# Fitting an antibody to mouse acyl-coenzyme A thioesterase 13

How do you hold on to a surface that is partly oily and partly polar? Our site on mouse acyl-coenzyme A thioesterase 13 includes a helix where valine, leucine and methionine lie beside serine, asparagine and glutamate, along with a nearby glycine-containing loop. Covering nonpolar atoms generally pays, but a polar group taken out of water needs a new partner.

Our binder is an antibody Fv, numbered sequentially along each chain. All the structures and binding outcomes here come from computation, not measurement.

Here is the target: MSSMTQNLREVMKVMFKVPGFDRVLEKVTLVSAAPEKLICEMKVEEQHTNKLGTLHGGLTATLVDSISTMALMCTERGAPGVSVDMNITYMSPAKIGEEIVITAHILKQGKTLAFASVDLTNKTTGKLIAQGRHTKHLGN

And here is the starting antibody: VH: QVQLQESGPGLVKPSETLSLTCTVSGFPVSNSLWHWVRQAPGKGLEWLGVILPGGAPKYNTPFTSRLTISVDTSKNQFSLKLSSVTAADTAVYYCARAKKLLIQHWGQGTLVTVSS VL: EIVLTQSPDFQSVTPKEKVTITCRASQSIDEALHWYQQKPDQSPKLLIKHATELVSGIPSRFSGSGSGTDFTLTINSLEAEDAATYYCQQNFKLPLTFGQGTKLEIK

Folding the sequences together gives this model.
């Protein structure tokens, strides 16, 4: 297992295994970390779903936000930044018991803005569940 | 250049609370992981804990009941409080900046003596 | 907790000689091992990151090697200014831990 990946798993404890809203992501596991690319996984469980037993659209948005932010933190100049906009296209459901793969890329990082993409796919079938774009302001 | 400066009382009485502040210059406190590390006289380095601003801190196991690390983004500072101190807590205390848990910048350190 | 054990604890060395300091981890930490130099009354300074990567501004006489559990810091031609205590440190897993230190003195 790469030390970059393990190190980022330890950072995730500081980010997600804490009191507050972000704890909803505590079941996310990091598969691999590389410059400008992160791959995470999560099994869809009851707490992640709407009343119909499918992945809640709000949680999908939270995953796009948080996983792209982690990807940004992995870059040489990385910092958490502040969201400017986020666009999410929902394409198919993910049901309780299914595993999803969350793949984040940093598409471009300028002086003041960073641009990221996040794909959610079904681990078993590869079917695209949702696709997001996230623009962040990098701050001072 | 990132600069870190510890400040606080150099002498603390047993059973009281040790309180230190790290003032950060040249870099926004909001954009990094921040650590406290200490070194007892003549001894090695001991990691105390870490905080990412906006997240909760993580503490080394022996200190979880006594240690509080916090961030004040408006003053560009982060702080340490260690309650119920004893002579064993006498040490030089360092604040430090890390990127992905790699400590890269250290403050100059401040000696805190716990004595009656 | 990952324990790092350095060897030797102390070494008295002659200028221009090669110096080797070892660090052994209680479990595999891949390359997540970093070396710090601490001179008397100063804060630590990062020398080597990720076992082998020389930090910008550090003299090329310093080098690091190793992976997994066994790591080495080498000073190829010791200079007087290198008298210091050297620490290895791992960031593979919280809590972060340091070796006990190796003190180098000049003969």
């Amino acid at each position: 297992m790469s030390s970059m990946t393990q190190n980022l798993r330890e950072v995730m404890k500081v980010m997600f295994k804490v009191p507050g809203f972000d704890r909803v992501l505590e079941k996310v596991t990091l598969v691999s970390a590389a410059p400008e690319k992160l791959i995470c996984e999560m099994k869809v469980e009851e707490q992640h779903t709407n009343k119909l037993g499918t992945l809640h659209g709000g949680l999908t948005a939270t995953l796009v936000d948080s996983i792209s932010t982690m990807a940004l933190m992995c870059t040489e100049r990385g910092a958490p930044g502040v969201s400017v906009d986020m666009n999410i296209t929902y394409m198919s459901p993910a049901k309780i018991g299914e595993e999803i793969v969350i793949t984040a890329h940093i598409l471009k990082q300028g002086k003041t803005l960073a641009f990221a993409s996040v794909d959610l796919t079904n681990k078993t079938t590869g079917k695209l569940i949702a696709q997001g774009r996230h623009t962040k302001h990098l701050g001072n | 250049q990132v600069q870190l400066q510890e400040s606080g009382p150099g002498l603390v009485k047993p059973s009281e609370t040790l309180s230190l502040t790290c003032t950060v210059s040249g870099f926004p406190v909001s954009n990094s992981l921040w650590h406290w590390v200490r070194q007892a006289p003549g001894k090695g380095l001991e990691w105390l804990g870490v905080i990412l601003p906006g997240g909760a801190p993580k503490y080394n196991t022996p200190f979880t009941s006594r240690l509080t690390i916090s961030v004040d983004t408006s003053k560009n500072q982060f702080s340490l409080k260690l309650s119920s101190v004893t002579a064993a807590d006498t040490a030089v205390y360092y604040c430090a900046r890390a990127k992905k848990l790699l400590i890269q910048h250290w403050g100059q350190g401040t000696l805190v003596t716990v004595s009656s | 907790e990952i324990v790092l054990t350095q060897s030797p604890d102390f070494q008295s060395v002659t200028p221009k000689e090669k110096v080797t300091i070892t660090c052994r981890a209680s479990q595999s930490i891949d390359e997540a091992l970093h070396w710090y130099q601490q001179k008397p009354d100063q804060s630590p300074k990062l020398l080597i990151k990720h076992a082998t990567e020389l930090v910008s501004g550090i003299p090329s006489r310093f080098s690091g090697s190793g992976s997994g559990t066994d790591f080495t810091l080498t000073i190829n031609s010791l200079e007087a200014e290198d008298a210091a205590t050297y620490y290895c440190q791992q960031n593979f897993k919280l809590p972060l831990t340091f070796g006990q230190g190796t003190k180098l003195e000049i003969k």

We compare each design with the best so far, which we call the reference.

## Along the target's first helix

We begin with light-chain E31K, and binding is expected to stay level with the reference. The glutamate lies against target S3 and hydrogen-bonds to it, whereas lysine hardly reaches it. Light-chain D30 takes over both roles, which may explain why reversing the charge matters so little. We keep the starting design.

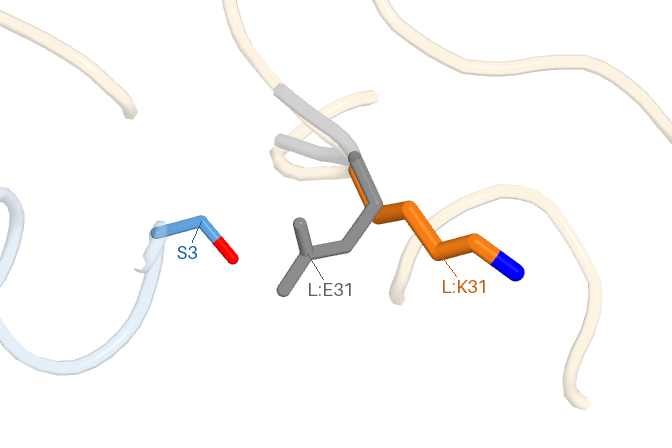
Light-chain E31K beside target S3, with the old side chain in gray, the new in orange and the target in blue. Only one of the repeated predictions is pictured each time, with dashes for its possible hydrogen bonds; some don't hold up in repeat predictions, and the text doesn't count them.

Now we make heavy-chain L101N and light-chain F92Y. What follows is a large predicted loss of binding. In the reference, the leucine rests on target N7, E10 and V11, and the phenylalanine on target S3 and Q6; the new design cannot be placed reliably. Losing leucine's nonpolar surface is a plausible cause, though this pair alone cannot establish it.

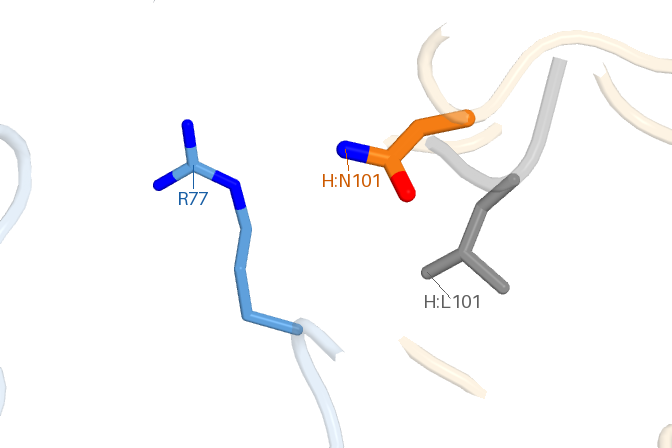
Heavy-chain L101N with target R77, the old binder overlaid on the new pose.

Heavy-chain L101I with light-chain D30Y seems to hurt predicted binding. Isoleucine keeps target N7 and E10 but loses V11, while the tyrosine, like the aspartate before it, only skims the target's N-terminus. The backbone hydrogen bond from light-chain N91 to target N7 also goes. Isoleucine branches closer to the backbone than leucine and may fit less well, but either replacement could be responsible.

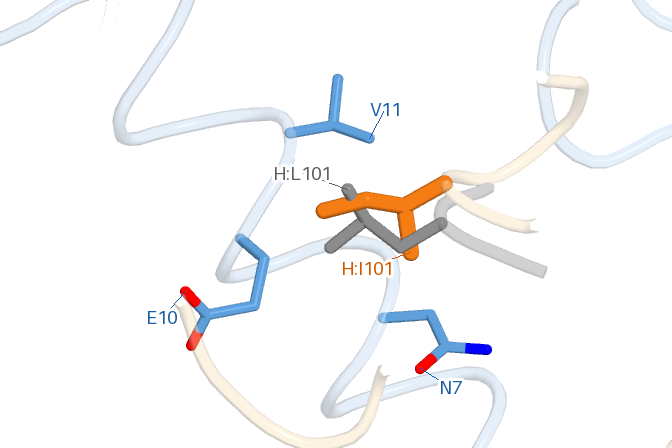
Heavy-chain L101I with target N7, E10 and V11.

The light-chain L94K design is predicted to underperform the reference by a wide margin. The leucine leans on target E10 and hydrogen-bonds to it through its backbone. You might expect lysine to welcome a glutamate, yet no dependable arrangement emerges. Perhaps leucine helps position the loop for that backbone bond.

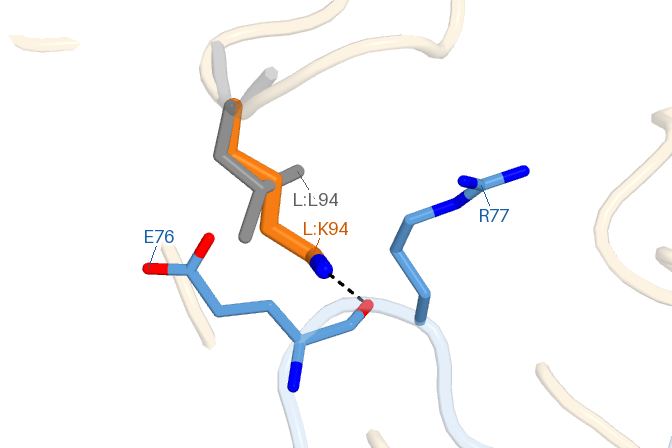
Light-chain L94K with target E76 and R77, the old binder overlaid on the new pose.

Once we combine heavy-chain L52I with light-chain L94K, binding is expected to fall far below the reference. The original leucines touch target M15 and E10, respectively, and again the new complex is too uncertain to read. Since the lysine alone has a similar effect, we learn little about the isoleucine.

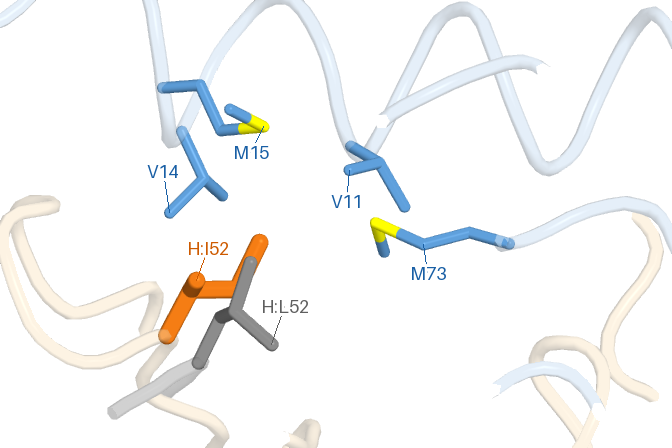
Heavy-chain L52I with target V11, V14, M15 and M73.

Next we make light-chain F92Y alone, and the result is a slight predicted enhancement. The ring stays on target Q6 but leaves S3, so the contacts do not explain the gain. This becomes our reference. It also points to heavy-chain L101N as the likely problem in the earlier pair.

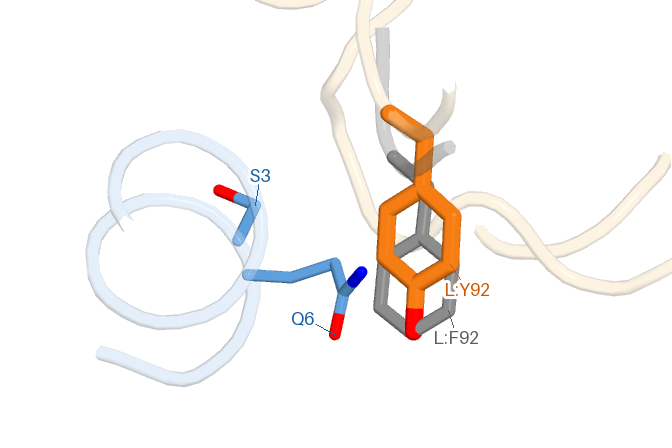
Light-chain F92Y with target S3 and Q6.

## Around target M73 and the following loop

Heavy-chain N31Q, together with the light-chain reversal Y92F, seems to help predicted binding. The asparagine touches target A79 and hydrogen-bonds to the backbone of target G81 and L138. The longer glutamine keeps the G81 bond and lies against target P80 and G81, while phenylalanine regains target S3.

We carry this design forward. It differs from the start only by heavy-chain N31Q, so glutamine earns the credit for the gain over the start, perhaps because its reach suits this loop.

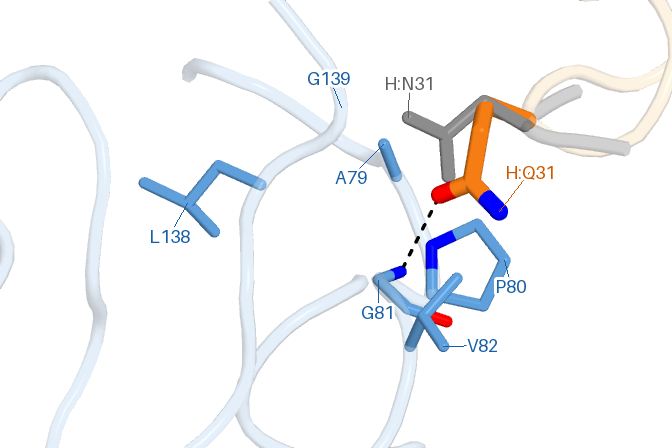
Heavy-chain N31Q with target A79, P80, G81 and L138.

With heavy-chain K100Q and light-chain A32S, computed binding parallels the reference. The lysine contacts target M73 and C74, hydrogen-bonds to the C74 backbone, and uses its own backbone to bond to target N7. In a shifted pose, glutamine rests on target M73 and bonds to its backbone, apparently an even trade. Serine, like alanine, merely brushes target S3.

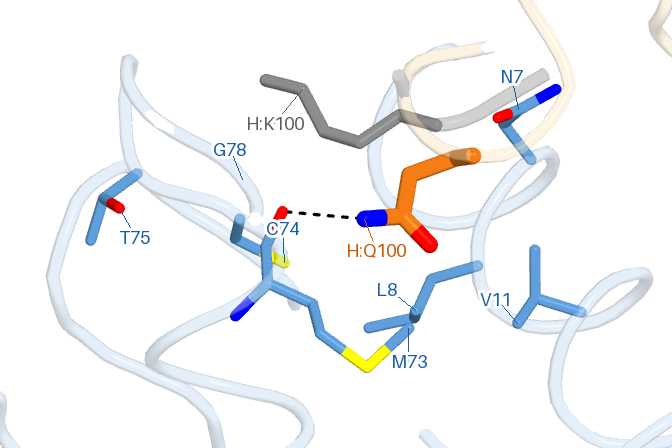
Heavy-chain K100Q with target N7, M73 and C74.

When we take heavy-chain K100T alone, binding is again expected to hold level. Threonine gives up the lysine's hydrogen bonds and only grazes target N7, V11 and M73. The antibody shifts, and heavy-chain K99 bonds to the backbone of target T75. Either the lysine contributes little overall or the rearrangement compensates.

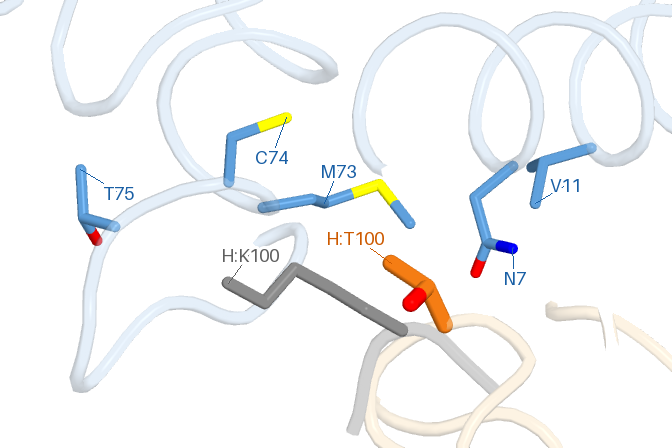
Heavy-chain K100T with target N7, V11, M73 and C74.

Now we make heavy-chain K100L and light-chain A32V. What follows is a large predicted enhancement. The pose shifts, and leucine, without the lysine's hydrogen bonds, settles against target N7, L8 and M73. Valine makes fuller contact with target S3 than alanine does. Elsewhere, heavy-chain L52 gains target V11 and V14, and heavy-chain P53 gains target P80.

Leucine plausibly covers this largely nonpolar patch without the cost of burying a charge. But neither replacement is tested alone, so the credit belongs to the pair, and both enter the reference.

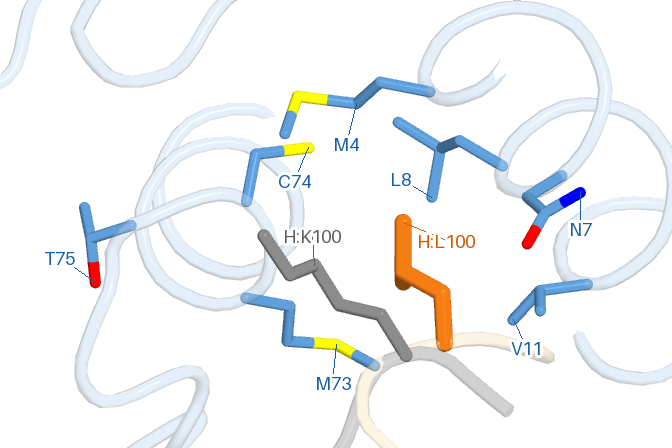
Heavy-chain K100L with target N7, L8, V11 and M73.

Heavy-chain K99T with heavy-chain L100Y seems to hurt predicted binding severely. We remove the lysine that bonds to the backbone of target T75 and the leucine that covers target N7, L8 and M73, and no trustworthy pose remains. Tyrosine may be too bulky, or the lysine may be needed; we cannot separate the two.

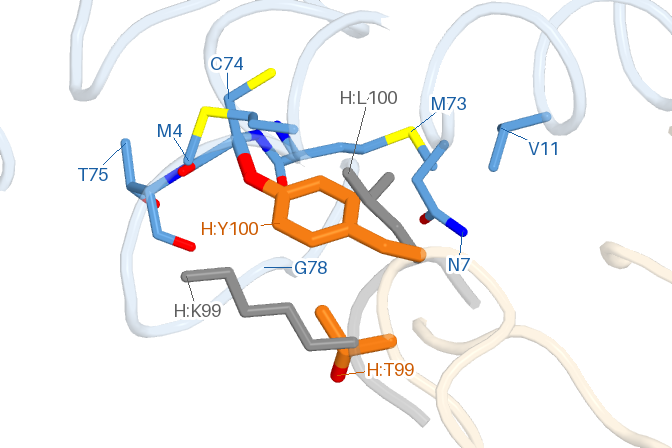
Heavy-chain L100Y and K99T with target N7, M73, C74 and T75.

## The rim of the interface and the residues behind it

The heavy-chain P57T design is predicted to outperform the reference. Both proline and threonine scarcely meet target V14, and light-chain L94 loses its packing against target E10, so the contacts offer no explanation. Removing proline's backbone constraint might let the loop settle more comfortably. We keep the threonine.

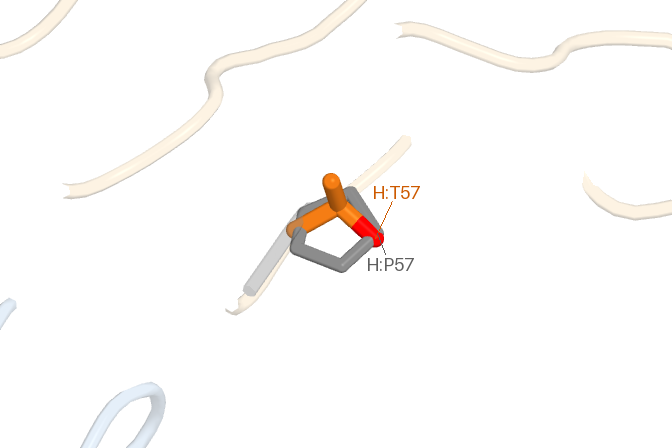
Heavy-chain P57T, with no target residue close enough to draw.

Once heavy-chain P28Q and light-chain K93Y are in place, binding is expected to stay about the same. The proline only skirts target G139, and glutamine is similarly loose beside target L138, G139 and N140. Tyrosine gives up the lysine's close contact with target E10, suggesting that this contact is dispensable. We adopt neither replacement.

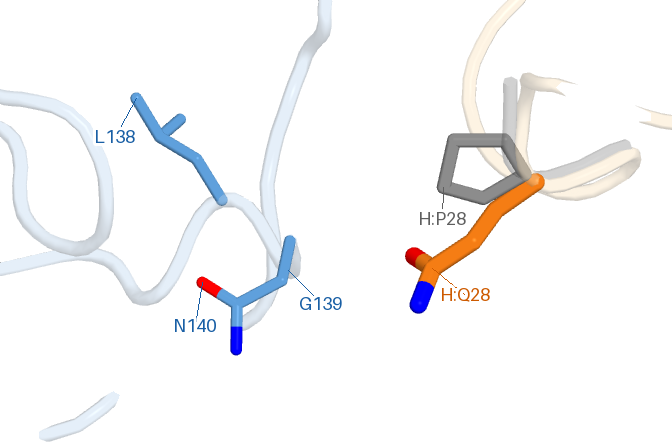
Heavy-chain P28Q with target L138, G139 and N140.

We next make heavy-chain A98L and light-chain L54S, with no net effect on predicted binding. Neither position touches the target consistently, before or after. Heavy-chain K99 gains a salt bridge with target E76, while heavy-chain L52, P53 and L100 lose target V11, M73 and L8, respectively. The polar gain may offset the nonpolar losses, and the reference stands.

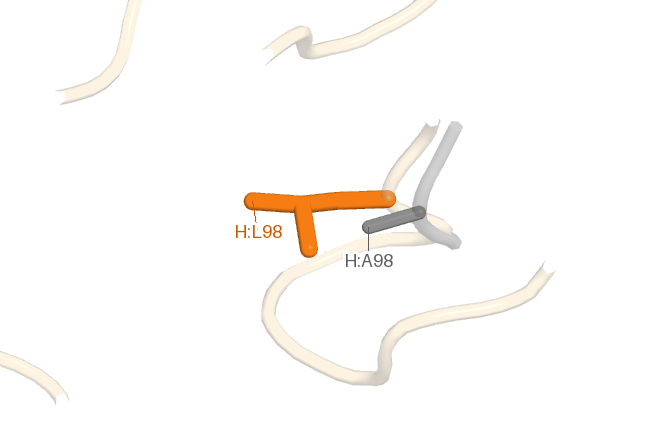
Heavy-chain A98L, with no target residue near enough to show.

Heavy-chain T57K seems not to matter for predicted binding. Lysine stays at the fringe of target V14, just as threonine does. That such different side chains serve equally well fits the idea that the benefit here comes from removing proline. Threonine stays.

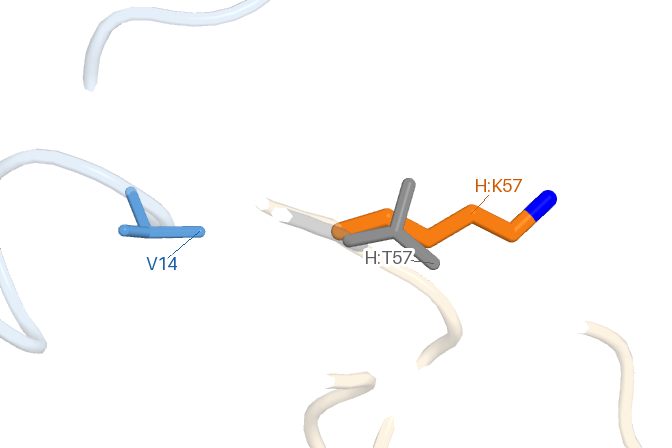
Heavy-chain T57K with target V14.

With light-chain F92T, modelled binding parallels the reference. Phenylalanine rests on target Q6 and bonds to it through its backbone, while threonine only grazes target Q6 and E10. Light-chain D30 picks up a hydrogen bond to target Q6, and heavy-chain F27 meets target A79, which may make up the difference. We keep phenylalanine.

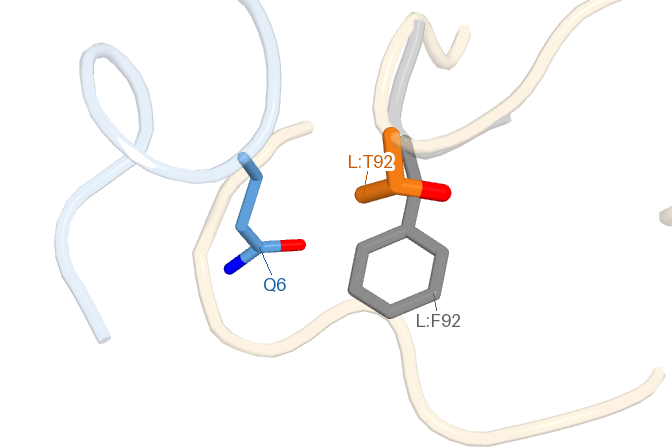
Light-chain F92T with target Q6.

## The interface as a whole

The best design carries heavy-chain N31Q, P57T and K100L with light-chain A32V. It is predicted to bind far better than the start, and its interface is modelled with confidence.

Here is its sequence: VH: QVQLQESGPGLVKPSETLSLTCTVSGFPVSQSLWHWVRQAPGKGLEWLGVILPGGATKYNTPFTSRLTISVDTSKNQFSLKLSSVTAADTAVYYCARAKLLLIQHWGQGTLVTVSS VL: EIVLTQSPDFQSVTPKEKVTITCRASQSIDEVLHWYQQKPDQSPKLLIKHATELVSGIPSRFSGSGSGTDFTLTINSLEAEDAATYYCQQNFKLPLTFGQGTKLEIK

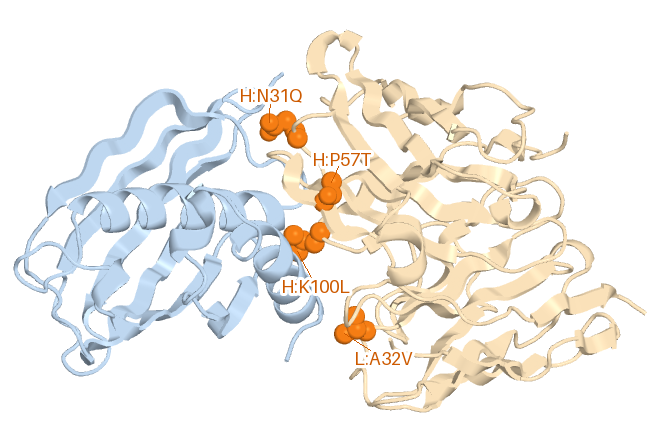
The final complex, with the target in pale blue, the binder in pale orange and side chains that differ from the start as orange spheres.

So what does this target want? The predictions favor a nonpolar centre: heavy-chain L100 against target N7, L8 and M73, heavy-chain L101 against target N7, E10 and V11, and heavy-chain L52 against target V11, V14 and M15. Heavy-chain P53 extends this surface to target M73 and P80. Light-chain V32 covers target S3, and is supported only in combination with heavy-chain L100.

Around that centre, they favor hydrogen bonds, often involving backbone. Heavy-chain Q31 and R97 reach the backbone of target G81 and R77, respectively. Light-chain H50 bonds to target S3, and the backbones of light-chain N91, F92 and L94 meet target N7, Q6 and E10 in turn.

The predictions leave some freedom at light-chain 31, 92 and 93, and prefer threonine or lysine to proline at heavy-chain 57. They argue against lysine at light-chain 94, however inviting the nearby glutamate looks. Less certainly, because the evidence comes from paired replacements, they favor keeping leucine at heavy-chain 101 and avoiding threonine at heavy-chain 99 together with tyrosine at 100.